Biochemist: A methionine on one of the target's strands lies against a cluster of nanobody side chains. The target is an archaeal DUF3303 domain-containing protein.

Its sequence is: MVGVMFKKVLLRHGFRRNRRSDELQYITHWDNVGGVYVTLKPKMAIVEIKDRNVIHVFKSAKELDAFIKNLRESSIPFM

The starting nanobody is: EVQLVESGGGLVQAGGSLRLSCVASGITIEDTVMAWYRQPPGNERDWVATIYEDVTFYADSVKGRFTVSRDNAKNTLYLQMNSLEPEDTATYYCWDQDNQIWGQGTLVTVSS

Folding the sequences together gives this model.
Amino acid sequence: MVGVMFKKVLLRHGFRRNRRSDELQYITHWDNVGGVYVTLKPKMAIVEIKDRNVIHVFKSAKELDAFIKNLRESSIPFM
Amino acid sequence: EVQLVESGGGLVQAGGSLRLSCVASGITIEDTVMAWYRQPPGNERDWVATIYEDVTFYADSVKGRFTVSRDNAKNTLYLQMNSLEPEDTATYYCWDQDNQIWGQGTLVTVSS
């Protein structure tokens, strides 16, 4: 259930499955942020913003959705 | 009120070890996402390690050398740094993602 909700959020924001990864990983790229990688675990989503060396961990799809919305609108990396 | 205070930094020879501590007050870190970042001189702050519950994550540059851990009874986050290299020279910061609070930093200098 939690993983299905994470996946729905990611697909809504334009993420696609990273078929090169052995992990359940989704990726996208936005001009203001660079590459964004999200790895799904049973109870959490691990967000990596590669160009800025930033990792965030989210325990719910609601938190993940809010973070992604803010990230897409922001020109400043979350730290 | 709410603060994170790092300690344990200092000067160490290459190949040496240090253990950093981050003591939290005003908040409980047991159920939060905690992380270490570092800022090398003249550079941007880089992610080092993250811990949530019993799950840990590491930057590739520190895997196998650094270990992040937490003592919930002492409300303290640790970073054990082994096999230190001059490139590890930086100010190390602890960060609480949930509360959005940074520590003041502790300087680690690794000499050759």

How should I read the trials?

Structural biologist: Both the structures and the outcomes judged from their interfaces are computed, not measured. Numbering runs sequentially along each chain, with no antibody scheme.

Biochemist: Does Y52S, in the binder's CDR2, improve affinity?

Structural biologist: No, predicted affinity is about steady, so the starting design remains the running best. Tyr52 rests against target Met44 and Lys59. Serine keeps only Met44, and binder Asp98 loses its salt bridge to Lys59. The contacts don't explain why this costs so little.

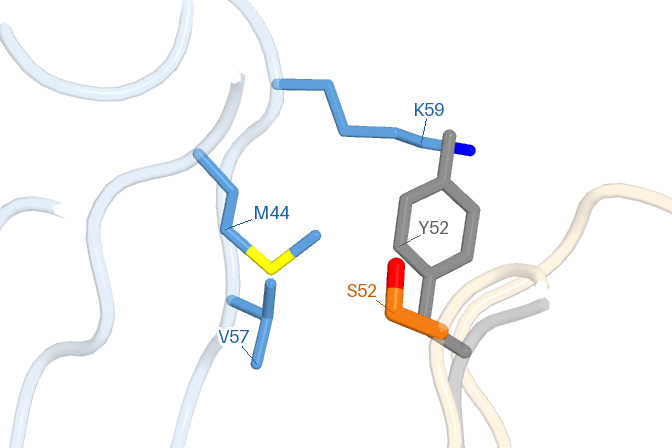
Y52S, with the old side chain gray, the new one orange, and target Met44, Val57 and Lys59 blue. Only one of the repeated predictions is pictured each time, with dashes for its possible hydrogen bonds; the text goes by what most predictions agree on, which may be fewer bonds.

Biochemist: Give me a call on Y52N: keep, cut, or indifferent?

Structural biologist: Cut; predicted binding worsens. No reliable pose emerges to compare with tyrosine's. Since serine is tolerated, smaller size alone seems an insufficient explanation.

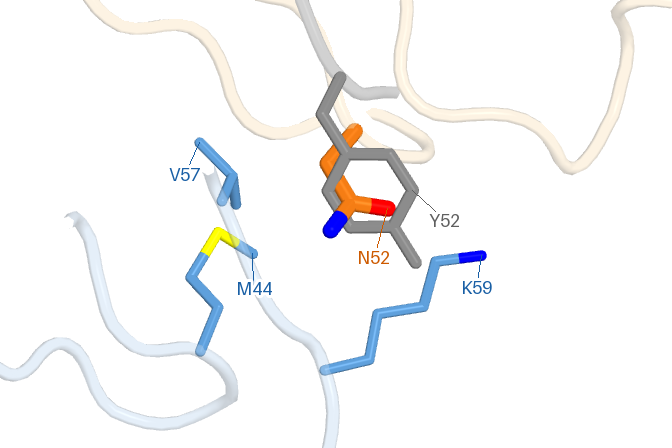
Y52N with target Met44, Val57 and Lys59.

Biochemist: Tell me plainly whether W95S, in CDR3, helps or harms.

Structural biologist: It harms modelled binding. Trp95 lies against target His56, while the serine variant cannot be placed with confidence. The large ring may support the interface or the loop itself.

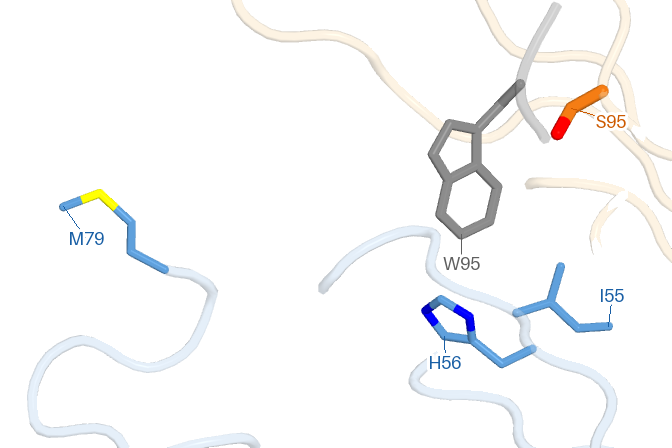
W95S with target Ile55, His56 and Met79.

Biochemist: Is affinity any better with D31A, in CDR1?

Structural biologist: No, it is expected to stay about level. Asp31 only grazes target Lys59; alanine hydrogen-bonds to it through the backbone. The acidic side chain seems dispensable, but the mutation is not carried forward.

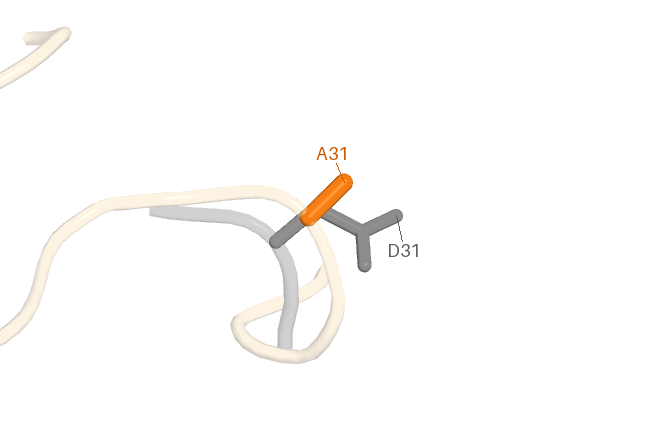
D31A, with no target residue close enough to draw.

Biochemist: Keep or cut T50F, in CDR2?

Structural biologist: Keep; predicted binding improves, making this the running best. Thr50 scarcely reaches target Ile55 and Val57, whereas phenylalanine packs against both, as binder Phe57 now does. Binder Glu53 also meets target Lys43. Covering that hydrophobic strand probably outweighs the losses: binder Tyr37's hydrogen bond to the target Ile55 backbone, and Trp95's contact with target His56.

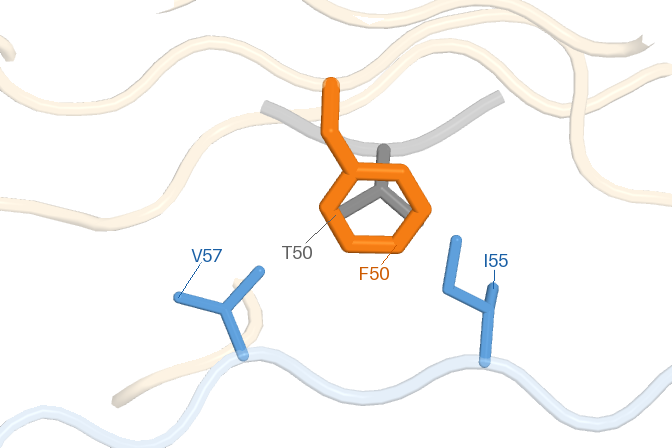
T50F with target Ile55 and Val57.

Biochemist: Does Y52M together with Q97Y, in CDR3, help or harm?

Structural biologist: It harms predicted binding greatly. In the running best, Tyr52 touches target Met44 and Lys59, and Gln97 hydrogen-bonds to target His56 and the Val57 backbone. The variant has no trustworthy pose, and neither mutation can be blamed alone.

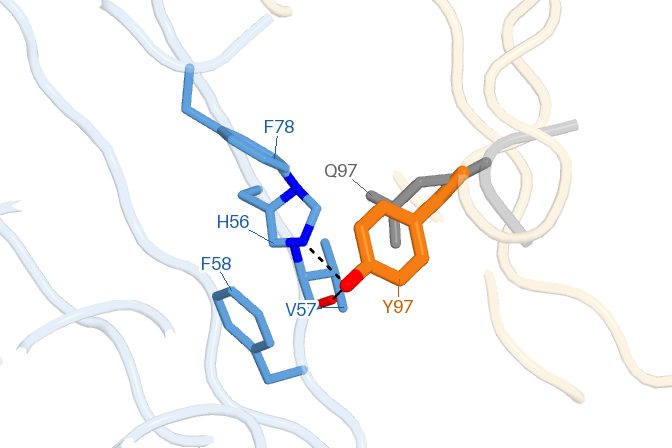
Q97Y with target His56, Val57, Phe58 and Phe78.

Biochemist: Does D98N, also in CDR3, raise affinity?

Structural biologist: No, computed affinity drops. Asp98 forms a salt bridge with target Lys59, while neutral asparagine finds no lasting partner, so the charge probably matters here. The pose shifts, bringing binder Trp47 against target Glu48 and Asn53, and parting binder Glu53 from target Lys43.

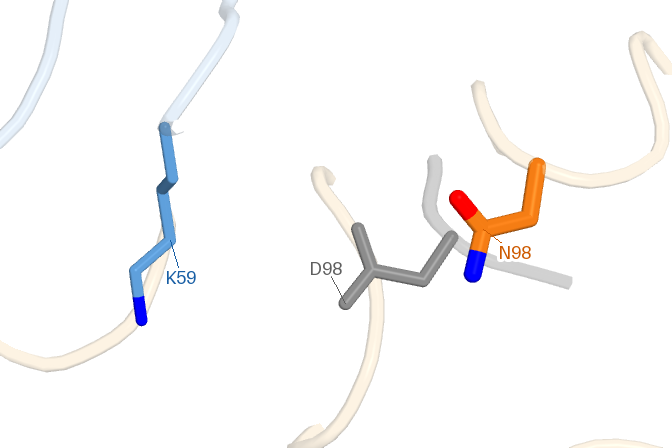
D98N with target Lys59.

Biochemist: What is your call on Y52F with Q97T?

Structural biologist: Cut; modelled binding worsens. Phenylalanine preserves tyrosine's contacts with target Met44 and Lys59, but threonine gives up glutamine's hold on target His56 and Val57. Its shorter reach is a plausible cause, though the trial doesn't separate the mutations.

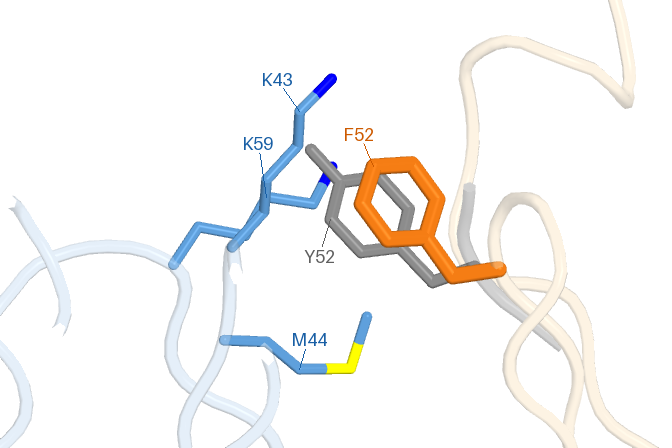
Y52F with target Lys43, Met44 and Lys59.

Biochemist: Do D31G in CDR1 and E53D in CDR2 together help or harm?

Structural biologist: They help predicted binding, and both join the running best. Gly31 retains the backbone hydrogen bond that Asp31 by now makes to target Lys59. Asp53 keeps glutamate's salt bridge to target Lys43, without its packing on Lys43 and Met44. Binder Tyr52 gains Lys43, and Phe57 trades target Val57 for Thr39. The loops may settle more comfortably, but the credit belongs to the pair.

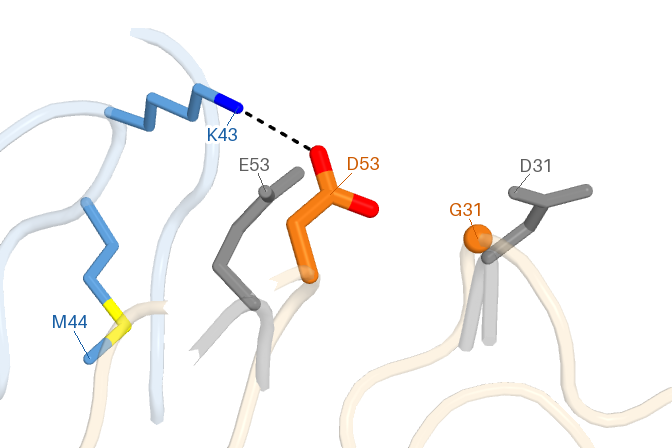
E53D and D31G with target Lys43 and Met44.

Biochemist: Does D53G improve affinity?

Structural biologist: No, predicted affinity falls sharply. Glycine loses the salt bridge to target Lys43 and makes no stable contact instead, while binder Phe57 leaves target Thr39. That suggests an acid is valuable here, though added loop flexibility could also hurt.

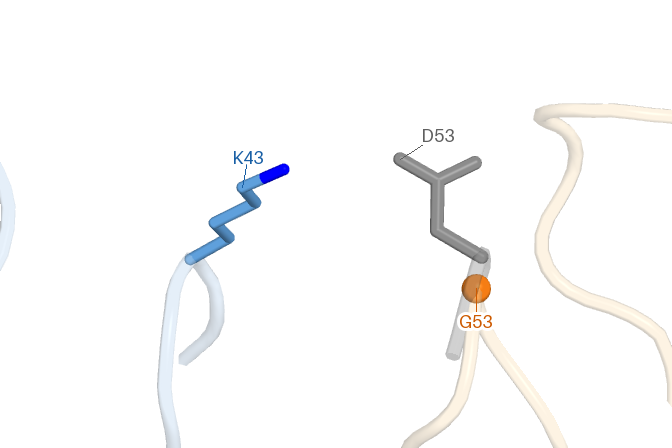
D53G with target Lys43.

Biochemist: V55P, in CDR2: keep, cut, or indifferent?

Structural biologist: Cut; computed binding is far worse. Val55 nestles against target Lys41, Pro42 and Met44, and the proline variant yields no dependable pose. Proline restricts the backbone and removes its amide hydrogen, which may distort this loop.

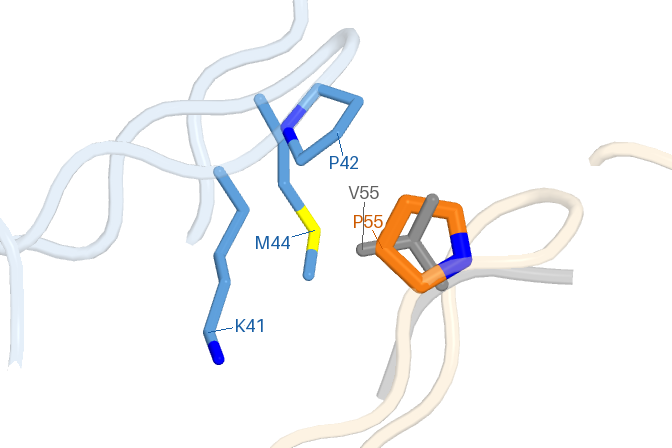
The V55P variant laid onto the earlier design's pose, with target Lys41, Pro42 and Met44.

Biochemist: Does T32L, in CDR1, help or harm?

Structural biologist: It harms binding in the prediction. Threonine and leucine both merely brush target Lys59, so the local contacts offer no explanation. Binder Phe57 loses target Thr39, hinting at an indirect effect.

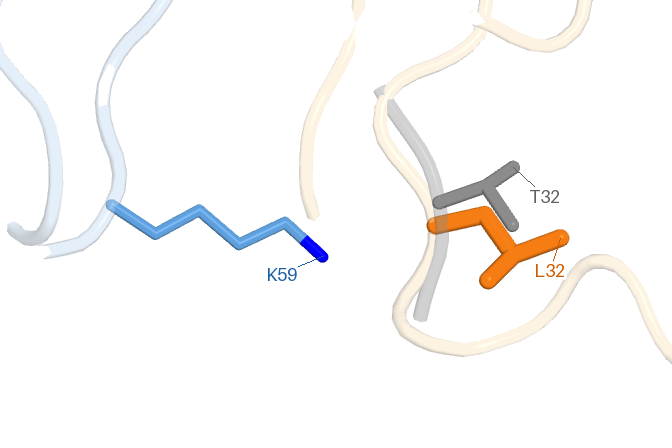
T32L with target Lys59.

Biochemist: Does affinity improve with V55D?

Structural biologist: Yes, predicted affinity improves greatly, and this becomes the running best. Aspartate keeps valine's contacts with target Lys41, Pro42 and Met44, adds Lys43, and hydrogen-bonds to the backbone of Lys43 and Met44. A carboxylate can accept bonds from backbone amides as valine's side chain cannot, and the nearby lysines probably favor its charge. Binder Thr56 also gains a backbone hydrogen bond to target Lys41.

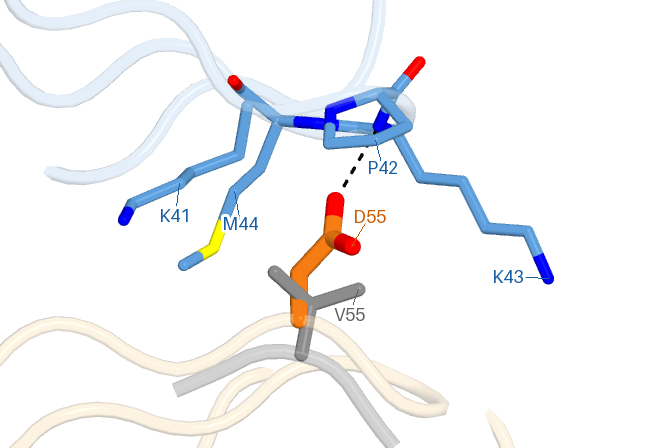
V55D with target Lys41, Pro42, Lys43 and Met44.

Biochemist: Give me a call on Y52H.

Structural biologist: Cut; modelled binding is much weaker. Histidine touches target Lys43, Met44 and Lys59 as tyrosine does, and even adds a hydrogen bond to the Lys43 backbone. The cost may lie elsewhere: binder Asp54 loses its salt bridge to Lys43, and Gln97 lets go of target His56.

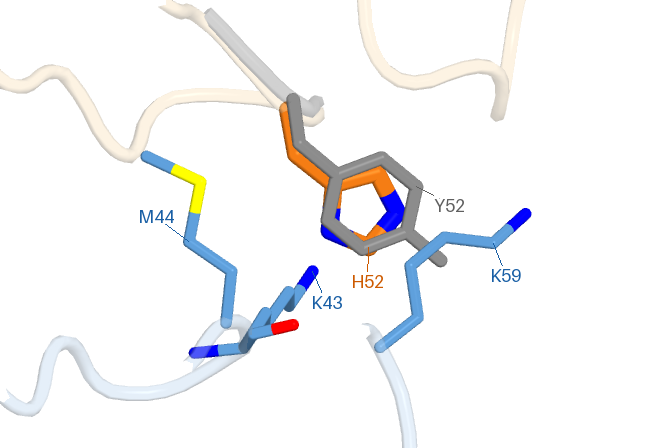
Y52H with target Lys43, Met44 and Lys59.

Biochemist: Plainly, does Q97H help or harm?

Structural biologist: It harms predicted binding severely. Histidine keeps the hydrogen bond to the target Val57 backbone, but loses glutamine's bond to target His56 and its packing against both. Binder Asp54's salt bridge goes too. A flexible amide seems to fit this strand better than a ring.

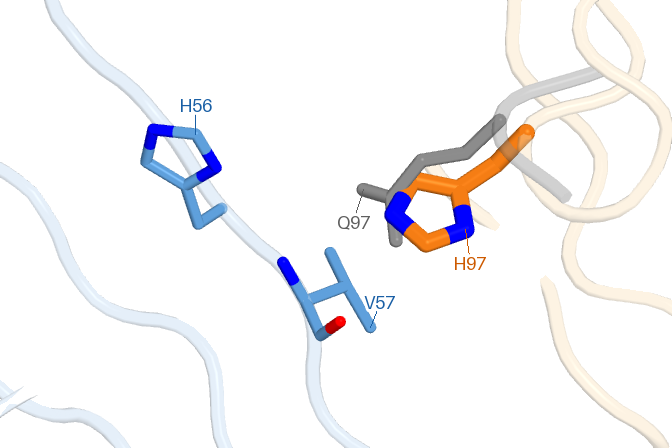
Q97H with target His56 and Val57.

Biochemist: Does T32V with Y52D improve affinity?

Structural biologist: No, computed affinity drops steeply. The binder adopts a different pose. Where Tyr52 lies against target Lys43, Met44 and Lys59, Asp52 instead forms a salt bridge with target Arg19 and a hydrogen bond with Tyr26. Binder residue 32 skims Arg19 rather than Lys59. These contacts appear a poor trade, though neither mutation is isolated.

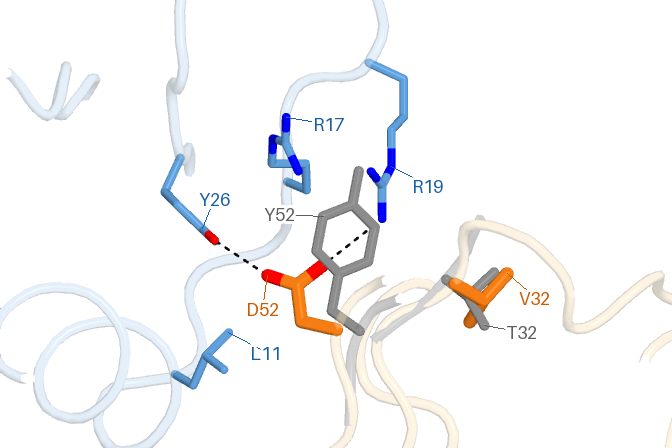
Y52D and T32V, with the old binder laid onto the new pose beside target Leu11, Arg17, Arg19 and Tyr26.

Biochemist: Keep or cut Y52A?

Structural biologist: Cut; predicted binding is far worse. Alanine holds target Met44 but loses Lys43 and Lys59. The pose shifts, restoring framework hydrogen bonds while breaking binder Asp54's salt bridge. Given serine's tolerance in the starting design, tyrosine may matter more once CDR2 is closely engaged with target Lys43.

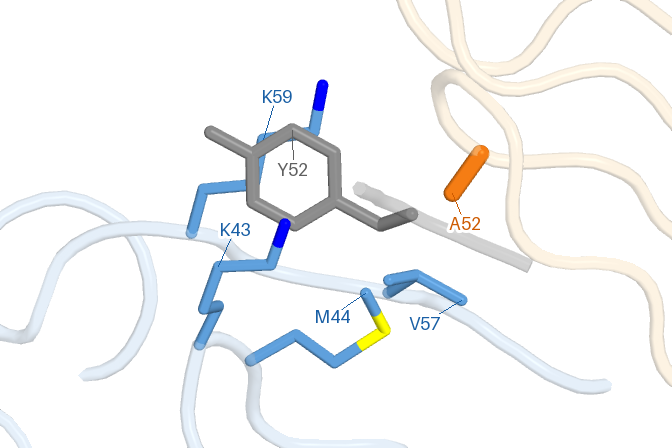
Y52A with target Lys43, Met44, Val57 and Lys59.

Biochemist: Does V33I, in CDR1, help or harm?

Structural biologist: It is expected to harm binding. Both side chains sit against target Val57 and Lys59, but binder Asp54 and Lys63 lose their salt bridges to target Lys43 and Glu23, and Gln97 loses its hydrogen bond to target His56. The extra bulk may nudge the surfaces out of alignment.

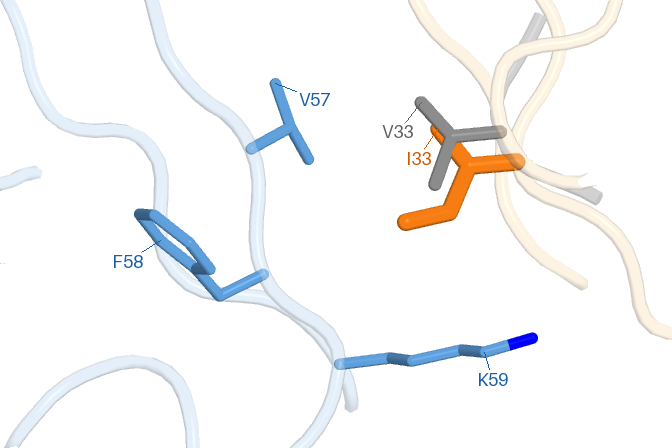
V33I with target Val57, Phe58 and Lys59.

Biochemist: Which design is best overall?

Structural biologist: The one carrying D31G, T50F, E53D and V55D. Its predicted binding is far better than the start's, and its interface is modelled with confidence.

Its sequence is: EVQLVESGGGLVQAGGSLRLSCVASGITIEGTVMAWYRQPPGNERDWVAFIYDDDTFYADSVKGRFTVSRDNAKNTLYLQMNSLEPEDTATYYCWDQDNQIWGQGTLVTVSS

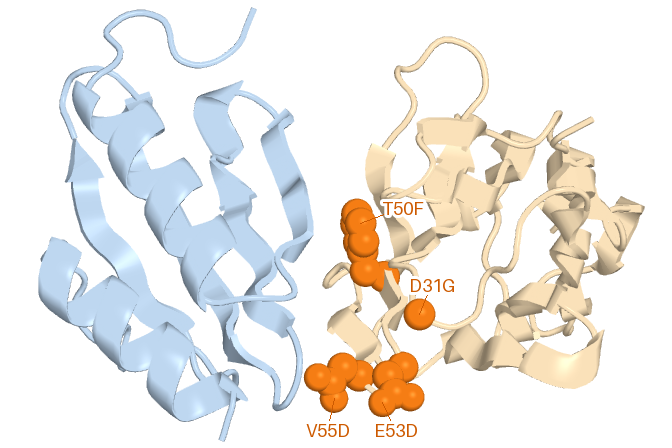
The whole final complex, with the target pale blue, the binder pale orange, and side chains that differ from the start as orange spheres.

Biochemist: What does this target want from a binder?

Structural biologist: The predictions favor acids facing its lysines: binder Asp53 and Asp54 at target Lys43, binder Asp55 at the backbone of Lys43 and Met44, and binder Asp98 at target Lys59. They also favor aromatic cover, with binder Phe50 over target Ile55 and Val57, binder Phe57 across the strands around target Ile46, and binder Tyr52 against Met44 and the neighboring lysines. At binder position 97, they prefer glutamine, which bonds to both target His56 and the Val57 backbone.

On the binder, they argue against removing the charge at 53 or 98, placing proline at 55, enlarging 32 or 33, or replacing Tyr52 or Gln97. Serine for Trp95 is also disfavored in the starting design. A new contact is worth weighing against whatever it disturbs elsewhere in the interface.